User: The target is acyl-CoA-binding protein from Ferrimonas.

Target sequence: MDQFEVVMERLQQQFERAVMQMRQLPYQVDSATKLRLYGLHQQARFGNNSRTVPAPWQTIEFSKYGAWQDVKGLSAEQAMRHYIELAEAIGRSQVCH

Starting minibinder: DKEKKIRRIFREIEDEIEEYYEKALKKVEPDSIAARQLRKSLRLTDEYIKALKKEALKSPDGEVKKIIKKAKKILKEVAKSLKKFPKEI

Computed backbone of the complex, before any changes:
């Protein structure tokens, strides 16, 4: 495994840890931040959103769809790095309480 | 008359939908992705309800009842979804 592959494997592991940490945090995180985490998570795992748009009155599903659309075009690497950065910022904020 | 009654029913549905969205918007950060998605959701839902109203105004009584029932079902879905919105994202 070359050095690029080692760096990418470590990034993947770091991303997976951040995802687990975000599932365990208290609900103090605001809706906009939760939507950003969702969009980045979906982009990192599945790439560009190819789902059918939900009905607009299904407001939670519609908002999640839009959050994934907002990060369309990010590579898996870019989405993972953004996710990790946001998760770390959230972690710093929660420690102060 | 029939036309007045239909317009009153739809005005009430539209006002209730808008009220739910306004309450949800107060709970999210302004100029955020959450606020943007709520405003887009409201605009598109409102457009659909207005289309149902136009259809009802051109329809015989049996069809009017079905169209109003559809609009009320959408109102119930809005209420259910927005009751959950800040907590269930």
């Amino acid at each position: 495994m070359d050095q690029f592959e080692v760096v990418m494997e470590r990034l993947q592991q770091q991303f997976e840890r951040a995802v687990m940490q975000m599932r365990q945090l208290p609900y103090q995180v605001d809706s906009a931040t939760k939507l950003r985490l969702y969009g980045l998570h979906q982009q990192a795992r599945f790439g560009n959103n190819s789902r059918t748009v939900p009905a607009p009155w299904q407001t939670i599903e519609f908002s999640k769809y839009g959050a994934w659309q907002d990060v369309k075009g990010l590579s898996a690497e870019q989405a993972m790095r953004h996710y990790i950065e946001l998760a770390e910022a959230i972690g710093r904020s929660q420690v102060c309480h | 008359d029939k036309e007045k009654k239909i317009r009153r029913i739809f005005r009430e549905i539209e006002d209730e939908i808008e009220e739910y969205y306004e309450k949800a918007l107060k709970k999210v950060e302004p100029d955020s992705i959450a606020a943007r998605q709520l405003r887009k959701s409201l605009r598109l839902t409102d457009e659909y309800i207005k289309a149902l109203k136009k259809e009802a105004l051109k329809s015989p009584d049996g069809e009017v009842k079905k169209i109003i029932k559809k609009a009320k079902k959408i109102l119930k879905e809005v209420a259910k979804s927005l009751k959950k919105f800040p907590k269930e994202i």

Reply: Every structure and outcome here is a computed prediction, not a measurement.

User: Would V28A/I33A/R36Q/L38E hurt the binder's grip?

Reply: Yes, predicted binding is far weaker than for the start, our reference. No reliable pose emerges. Shrinking binder Ile33 may cost its packing on target Ala32, Leu35, Ala67 and Asp70, and Gln36 cannot keep the salt bridge to target Asp70.

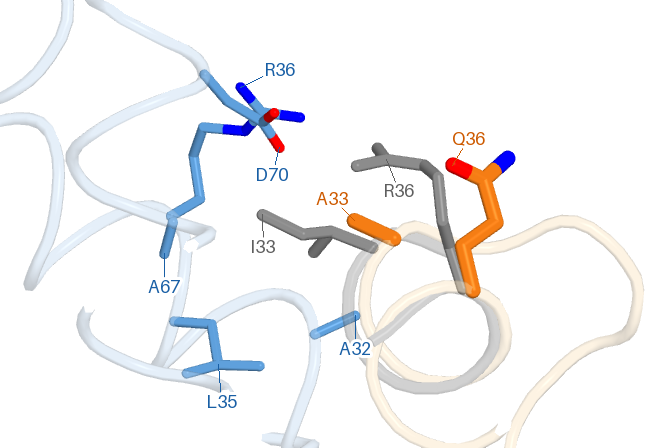
I33A/R36Q overlaid on the reference pose near target Leu35 and Asp70, with old side chains gray, new ones orange and target residues blue. These views use one predicted model apiece and draw its polar contacts as dashes; the text follows the consensus of the predictions, so the two can differ.

User: Is E29R/S41Q/F85H/P86L an improvement over the reference?

Reply: No, it's a large predicted step backward, with no trustworthy pose. Binder Ser41 normally hydrogen-bonds to target Pro56's backbone and touches target Phe62. Glutamine may be too long there, though any swap could contribute.

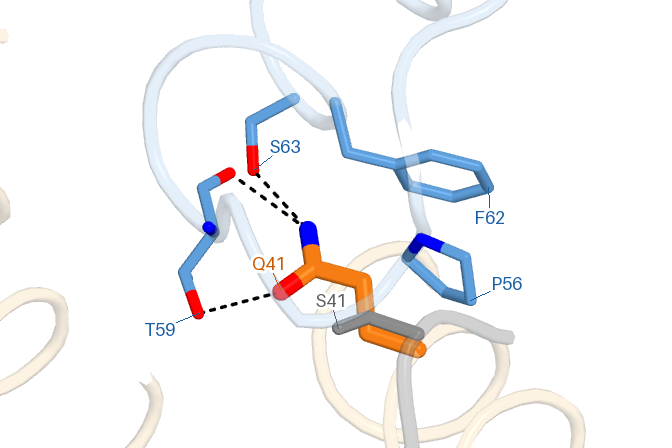
S41Q beside target Pro56 and Phe62.

User: Tell me if S41Y/S81M compromises binding.

Reply: Yes, modelled binding suffers badly, and placement is uncertain. In the reference, binder Ser41 and Ser81 both hydrogen-bond to target backbone, the latter at Thr59 and Ile60. Such close approaches probably leave little room for bulk.

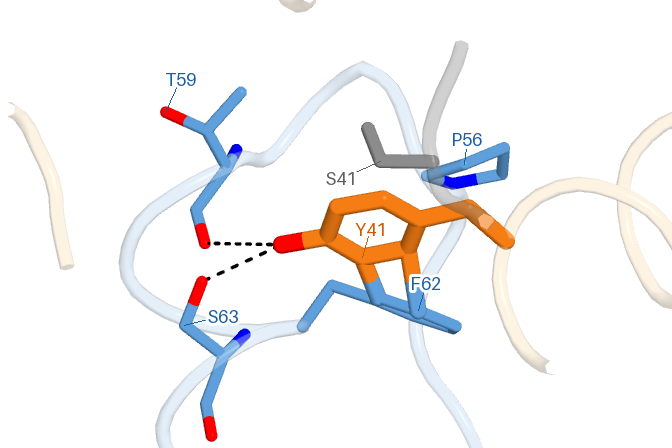
S41Y beside target Pro56 and Phe62.

User: Should S32E/V78K/K84E/F85L go into affinity maturation?

Reply: No, it is expected to undermine binding severely. Without a dependable pose I can only infer why: binder Val78 rests against target Trp57, and lysine brings charge to that hydrophobic contact.

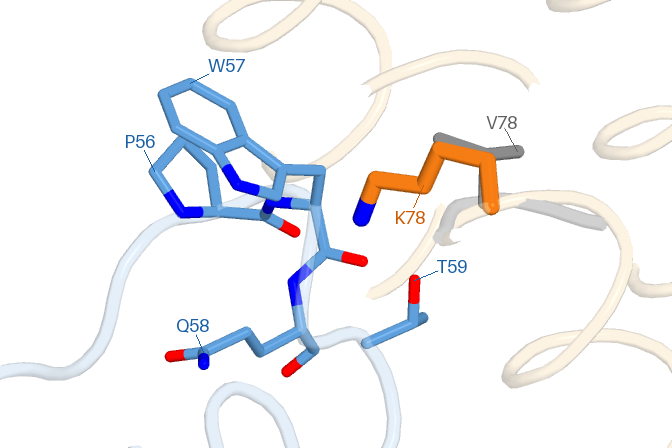
V78K overlaid on the reference pose near target Trp57.

User: Would R36L/P86L loosen the grip?

Reply: Yes, greatly, in the prediction. Binder Leu36 loses the bridge to target Asp70, and Leu86 loses proline's glancing contact with target Ser31 and Lys34. Binder Tyr21's hydrogen bond to target Thr59 also goes, suggesting a wider shift.

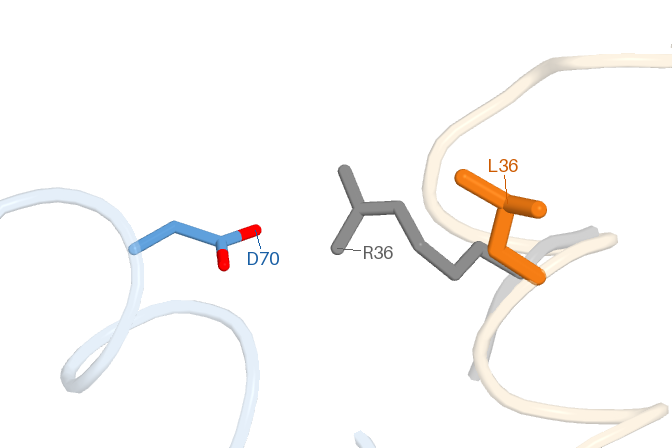
R36L beside target Asp70.

User: Does S41A/L42Y improve on the reference?

Reply: Yes, it's a predicted improvement and becomes the reference. Binder Ala41 gives up serine's hydrogen bond but nestles against target Pro56, Thr59 and Phe62, while binder Tyr21 gains a hydrogen bond to target Pro56's backbone. A small nonpolar residue seems to fit. Binder position 42 makes no lasting contact either way, but could help indirectly.

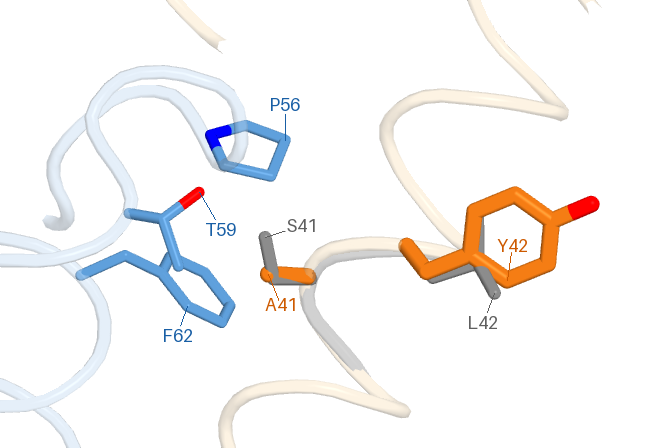
S41A/L42Y with target Pro56, Thr59 and Phe62.

User: Tell me if Y21I/E29D/Q37D/I74L compromises binding.

Reply: Yes, predicted binding falls sharply, leaving no convincing pose. Isoleucine cannot reproduce binder Tyr21's hydrogen bonds to target Pro56 and Thr59, and binder Asp37 may be repelled by target Asp70.

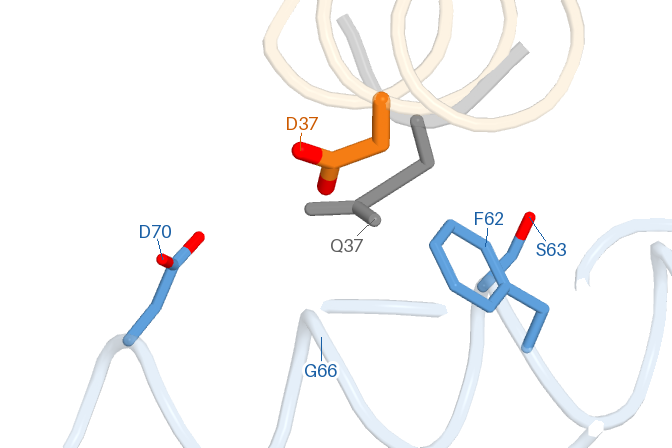
Q37D overlaid on the reference pose near target Ser63, Gly66 and Asp70.

User: Should K40P/I74Q go into maturation?

Reply: No, computed binding is far worse, and the pose unresolved. Binder Lys40 lies against target Phe62, and binder Ile74 against target Trp57. Proline probably disrupts the second helix, while glutamine makes a greasy contact polar.

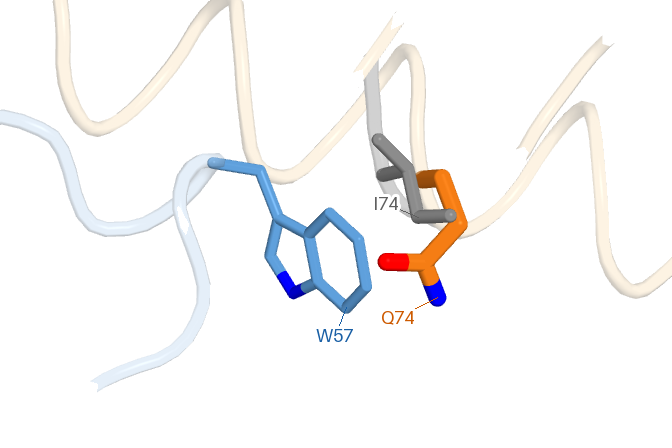
I74Q beside target Trp57.

User: Would S32A/I33L hurt the grip?

Reply: Yes, it is predicted to weaken binding. Binder position 32 still only grazes target Ala32. Binder Leu33 reaches target Arg36 but leaves target Ala32 and Asp70, and the two chains' Arg36 residues draw close, possibly repelling each other.

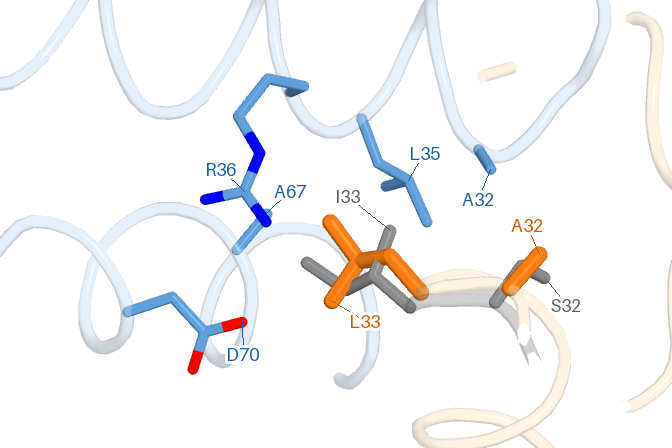
S32A/I33L near target Ala32, Leu35 and Arg36.

User: Is I33Y/F85Y an improvement?

Reply: No, it's a modelled step backward. Binder Tyr33 adds hydrogen bonds to target Gly66, Ala67 and Asp70, as does binder Tyr85 to target Ser63. However, binder Arg36 loses its salt bridge and binder Gln37 leaves target Gly66, so Tyr33 may crowd its neighbors.

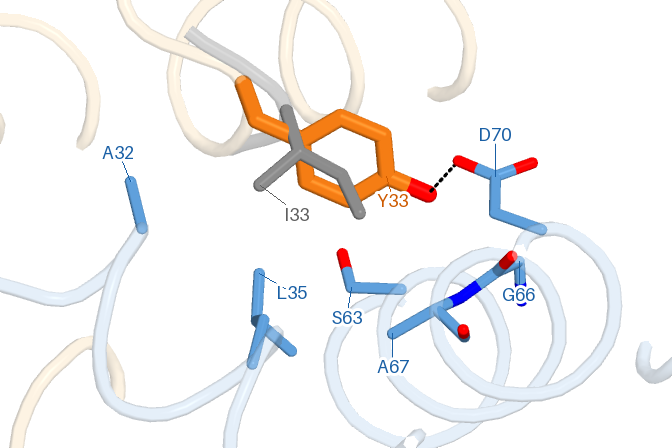
I33Y near target Gly66, Ala67 and Asp70.

User: Tell me if A24Q/I33L/Q37L/E77T compromises binding.

Reply: It doesn't; predicted binding strengthens, and this mutant becomes the reference. Binder Leu37 keeps target Ser63 and Gly66 and adds Ala67, a patch plausibly suited to nonpolar cover. Binder Leu33 trades target Ala32 for Arg36, Thr77 adds target Gln58, and Gln24 has no stable contact. Binder Thr45 also gains a hydrogen bond to target Trp57's backbone. No swap earns sole credit, especially as I33L appeared in a losing mutant.

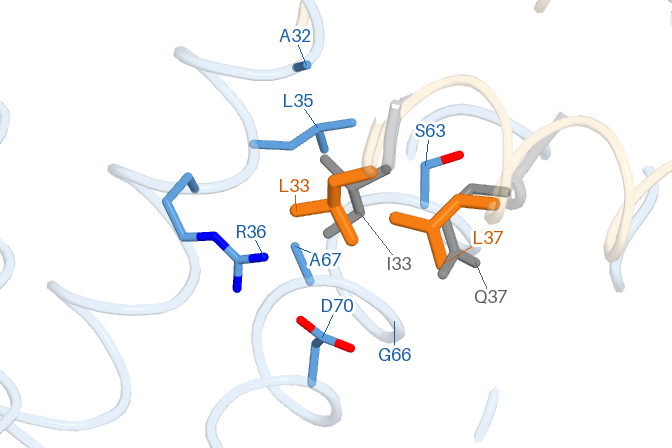
I33L/Q37L near target Leu35, Ser63 and Ala67.

User: Should Y48M/I89Y go into maturation?

Reply: No, it seems to undermine predicted binding heavily. Binder Met48 still touches target Trp57, but Tyr89 abandons isoleucine's contacts with target Ser31, Leu35 and Ile60 for Lys34, making it the likelier cause.

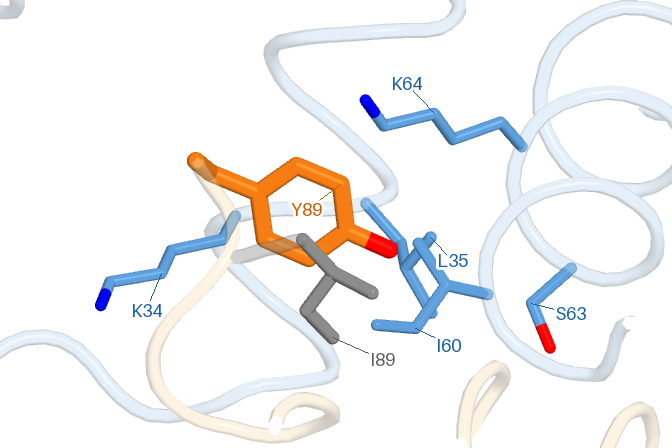
I89Y near target Lys34, Leu35 and Ile60, with the old binder overlaid on the new pose.

User: Would L33E/Y48W/P86A/E88Y hurt the grip?

Reply: Yes, modelled binding is much weaker. Binder Glu33 replaces leucine's packing with a negative charge near target Asp70, probably the main harm. The other swaps keep or add contacts.

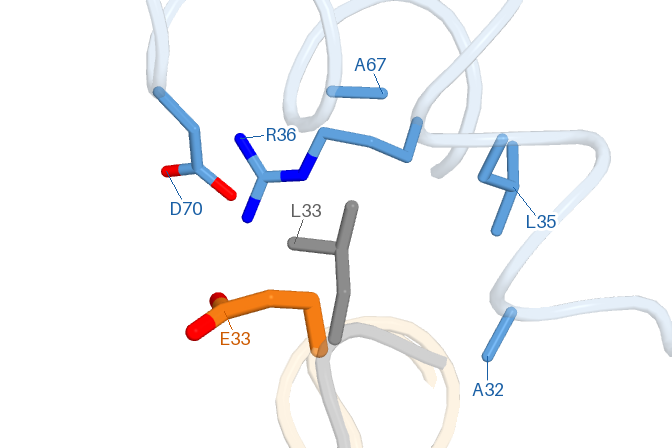
L33E near target Leu35, Ala67 and Asp70.

User: Is R36N/Y48M better than the reference?

Reply: No, it's predicted to be on par, so the reference stays. Binder Asn36 sheds both the attraction to target Asp70 and the repulsion from target Arg36, which may cancel. Binder Met48 retains target Trp57. This points toward P86L and I89Y in the earlier losses.

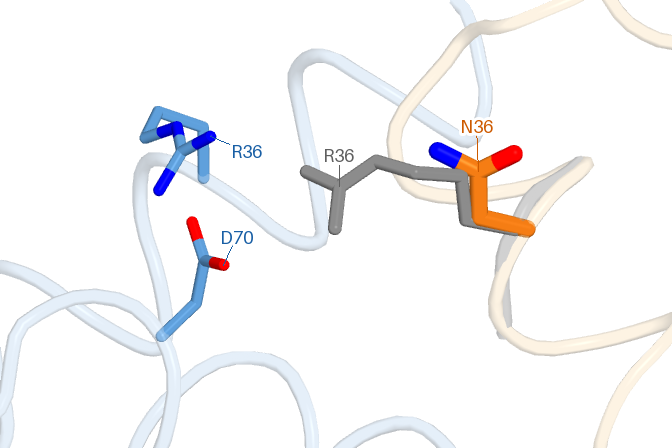
R36N beside target Arg36 and Asp70.

User: Tell me if V28A/A34M/L37R/I89S compromises binding.

Reply: Yes, severely, by prediction. Binder Arg37 bridges to target Asp70 and binder Met34 reaches target Leu35, but binder Leu33 loses target Leu35 and Arg36, and binder Ser89 and Ala28 disengage. The new contacts apparently cannot repay the lost packing.

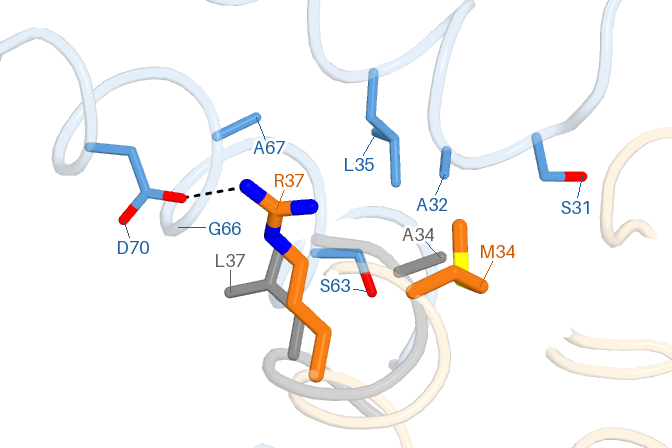
A34M/L37R near target Leu35, Ser63 and Asp70.

User: Should A35G/F85Y go into maturation?

Reply: It's optional; computed binding seems unaffected, and the reference stays. Binder position 35 remains off the interface. Binder Tyr85 keeps phenylalanine's packing on target Thr59, Ile60 and Ser63, and its added hydrogen bond to Ser63 brings no evident gain.

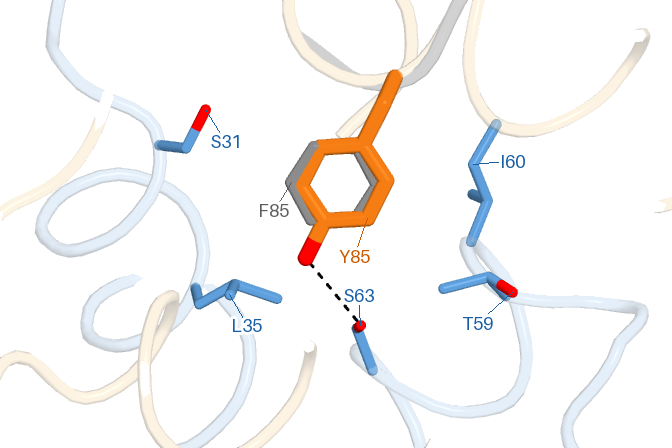
F85Y near target Thr59, Ile60 and Ser63.

User: Would L37V/K40Y/F85Y/E88Q hurt the grip?

Reply: Yes, binding is expected to weaken. Binder Val37 no longer reaches target Ala67, and binder Thr45 loses its hydrogen bond to target Trp57. Binder Tyr40 and Tyr85 keep their packing and Gln88 engages target Ile60 and Lys64, so the shorter valine is a plausible cause.

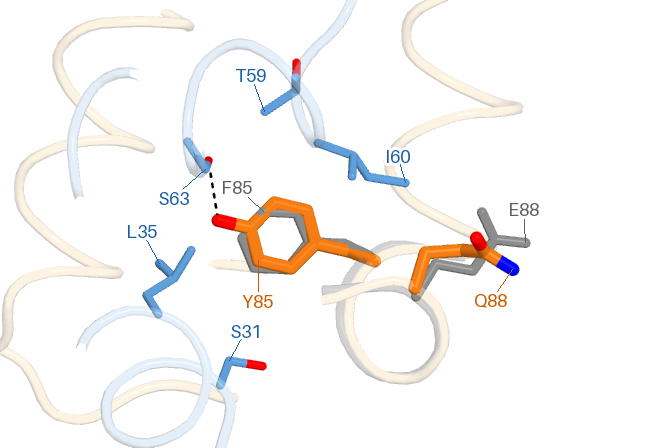
F85Y/E88Q near target Thr59, Ile60 and Ser63.

User: Which design comes out best, and what does this target want?

Reply: The best carries S41A/L42Y and A24Q/I33L/Q37L/E77T. It is predicted to bind far better than the start, with a confidently modelled interface.

Final sequence: DKEKKIRRIFREIEDEIEEYYEKQLKKVEPDSLAARLLRKAYRLTDEYIKALKKEALKSPDGEVKKIIKKAKKILKTVAKSLKKFPKEI

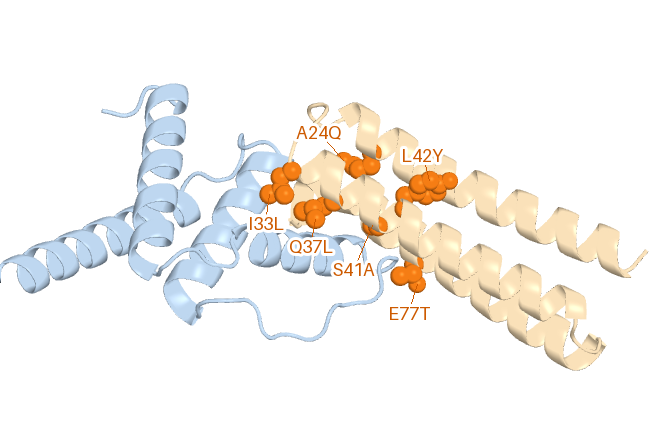
The final complex, target pale blue and binder pale orange, with side chains that differ from the start as orange spheres.

The predictions favor close, largely nonpolar packing, though grouped swaps make each position's preference an inference. On the binder's second helix, they favor Leu33 and Leu37 over target Leu35, Ser63, Gly66 and Ala67, and a small Ala41 beside Leu44 against target Pro56 and Phe62. Target Trp57 is surrounded by binder Thr45, Tyr48, Ile74, Thr77 and Val78, with hydrophobic residues apparently preferred at 74 and 78.

Binder Tyr21 and Ser81 supply hydrogen bonds around target Thr59. An aromatic ring at binder 85 covers target Thr59 and Ile60, and binder Ile89 covers target Ser31 and Leu35. Binder Asn36, Met48 and Tyr85 look tolerated.

The predictions disfavor mutants with bulk at binder 41 or 81, charge at 33, 37 or 78, proline at 40, leucine at 86, or Tyr21 or Ile89 replaced. Extra hydrogen bonds and salt bridges show no predicted benefit when they come at the cost of packing.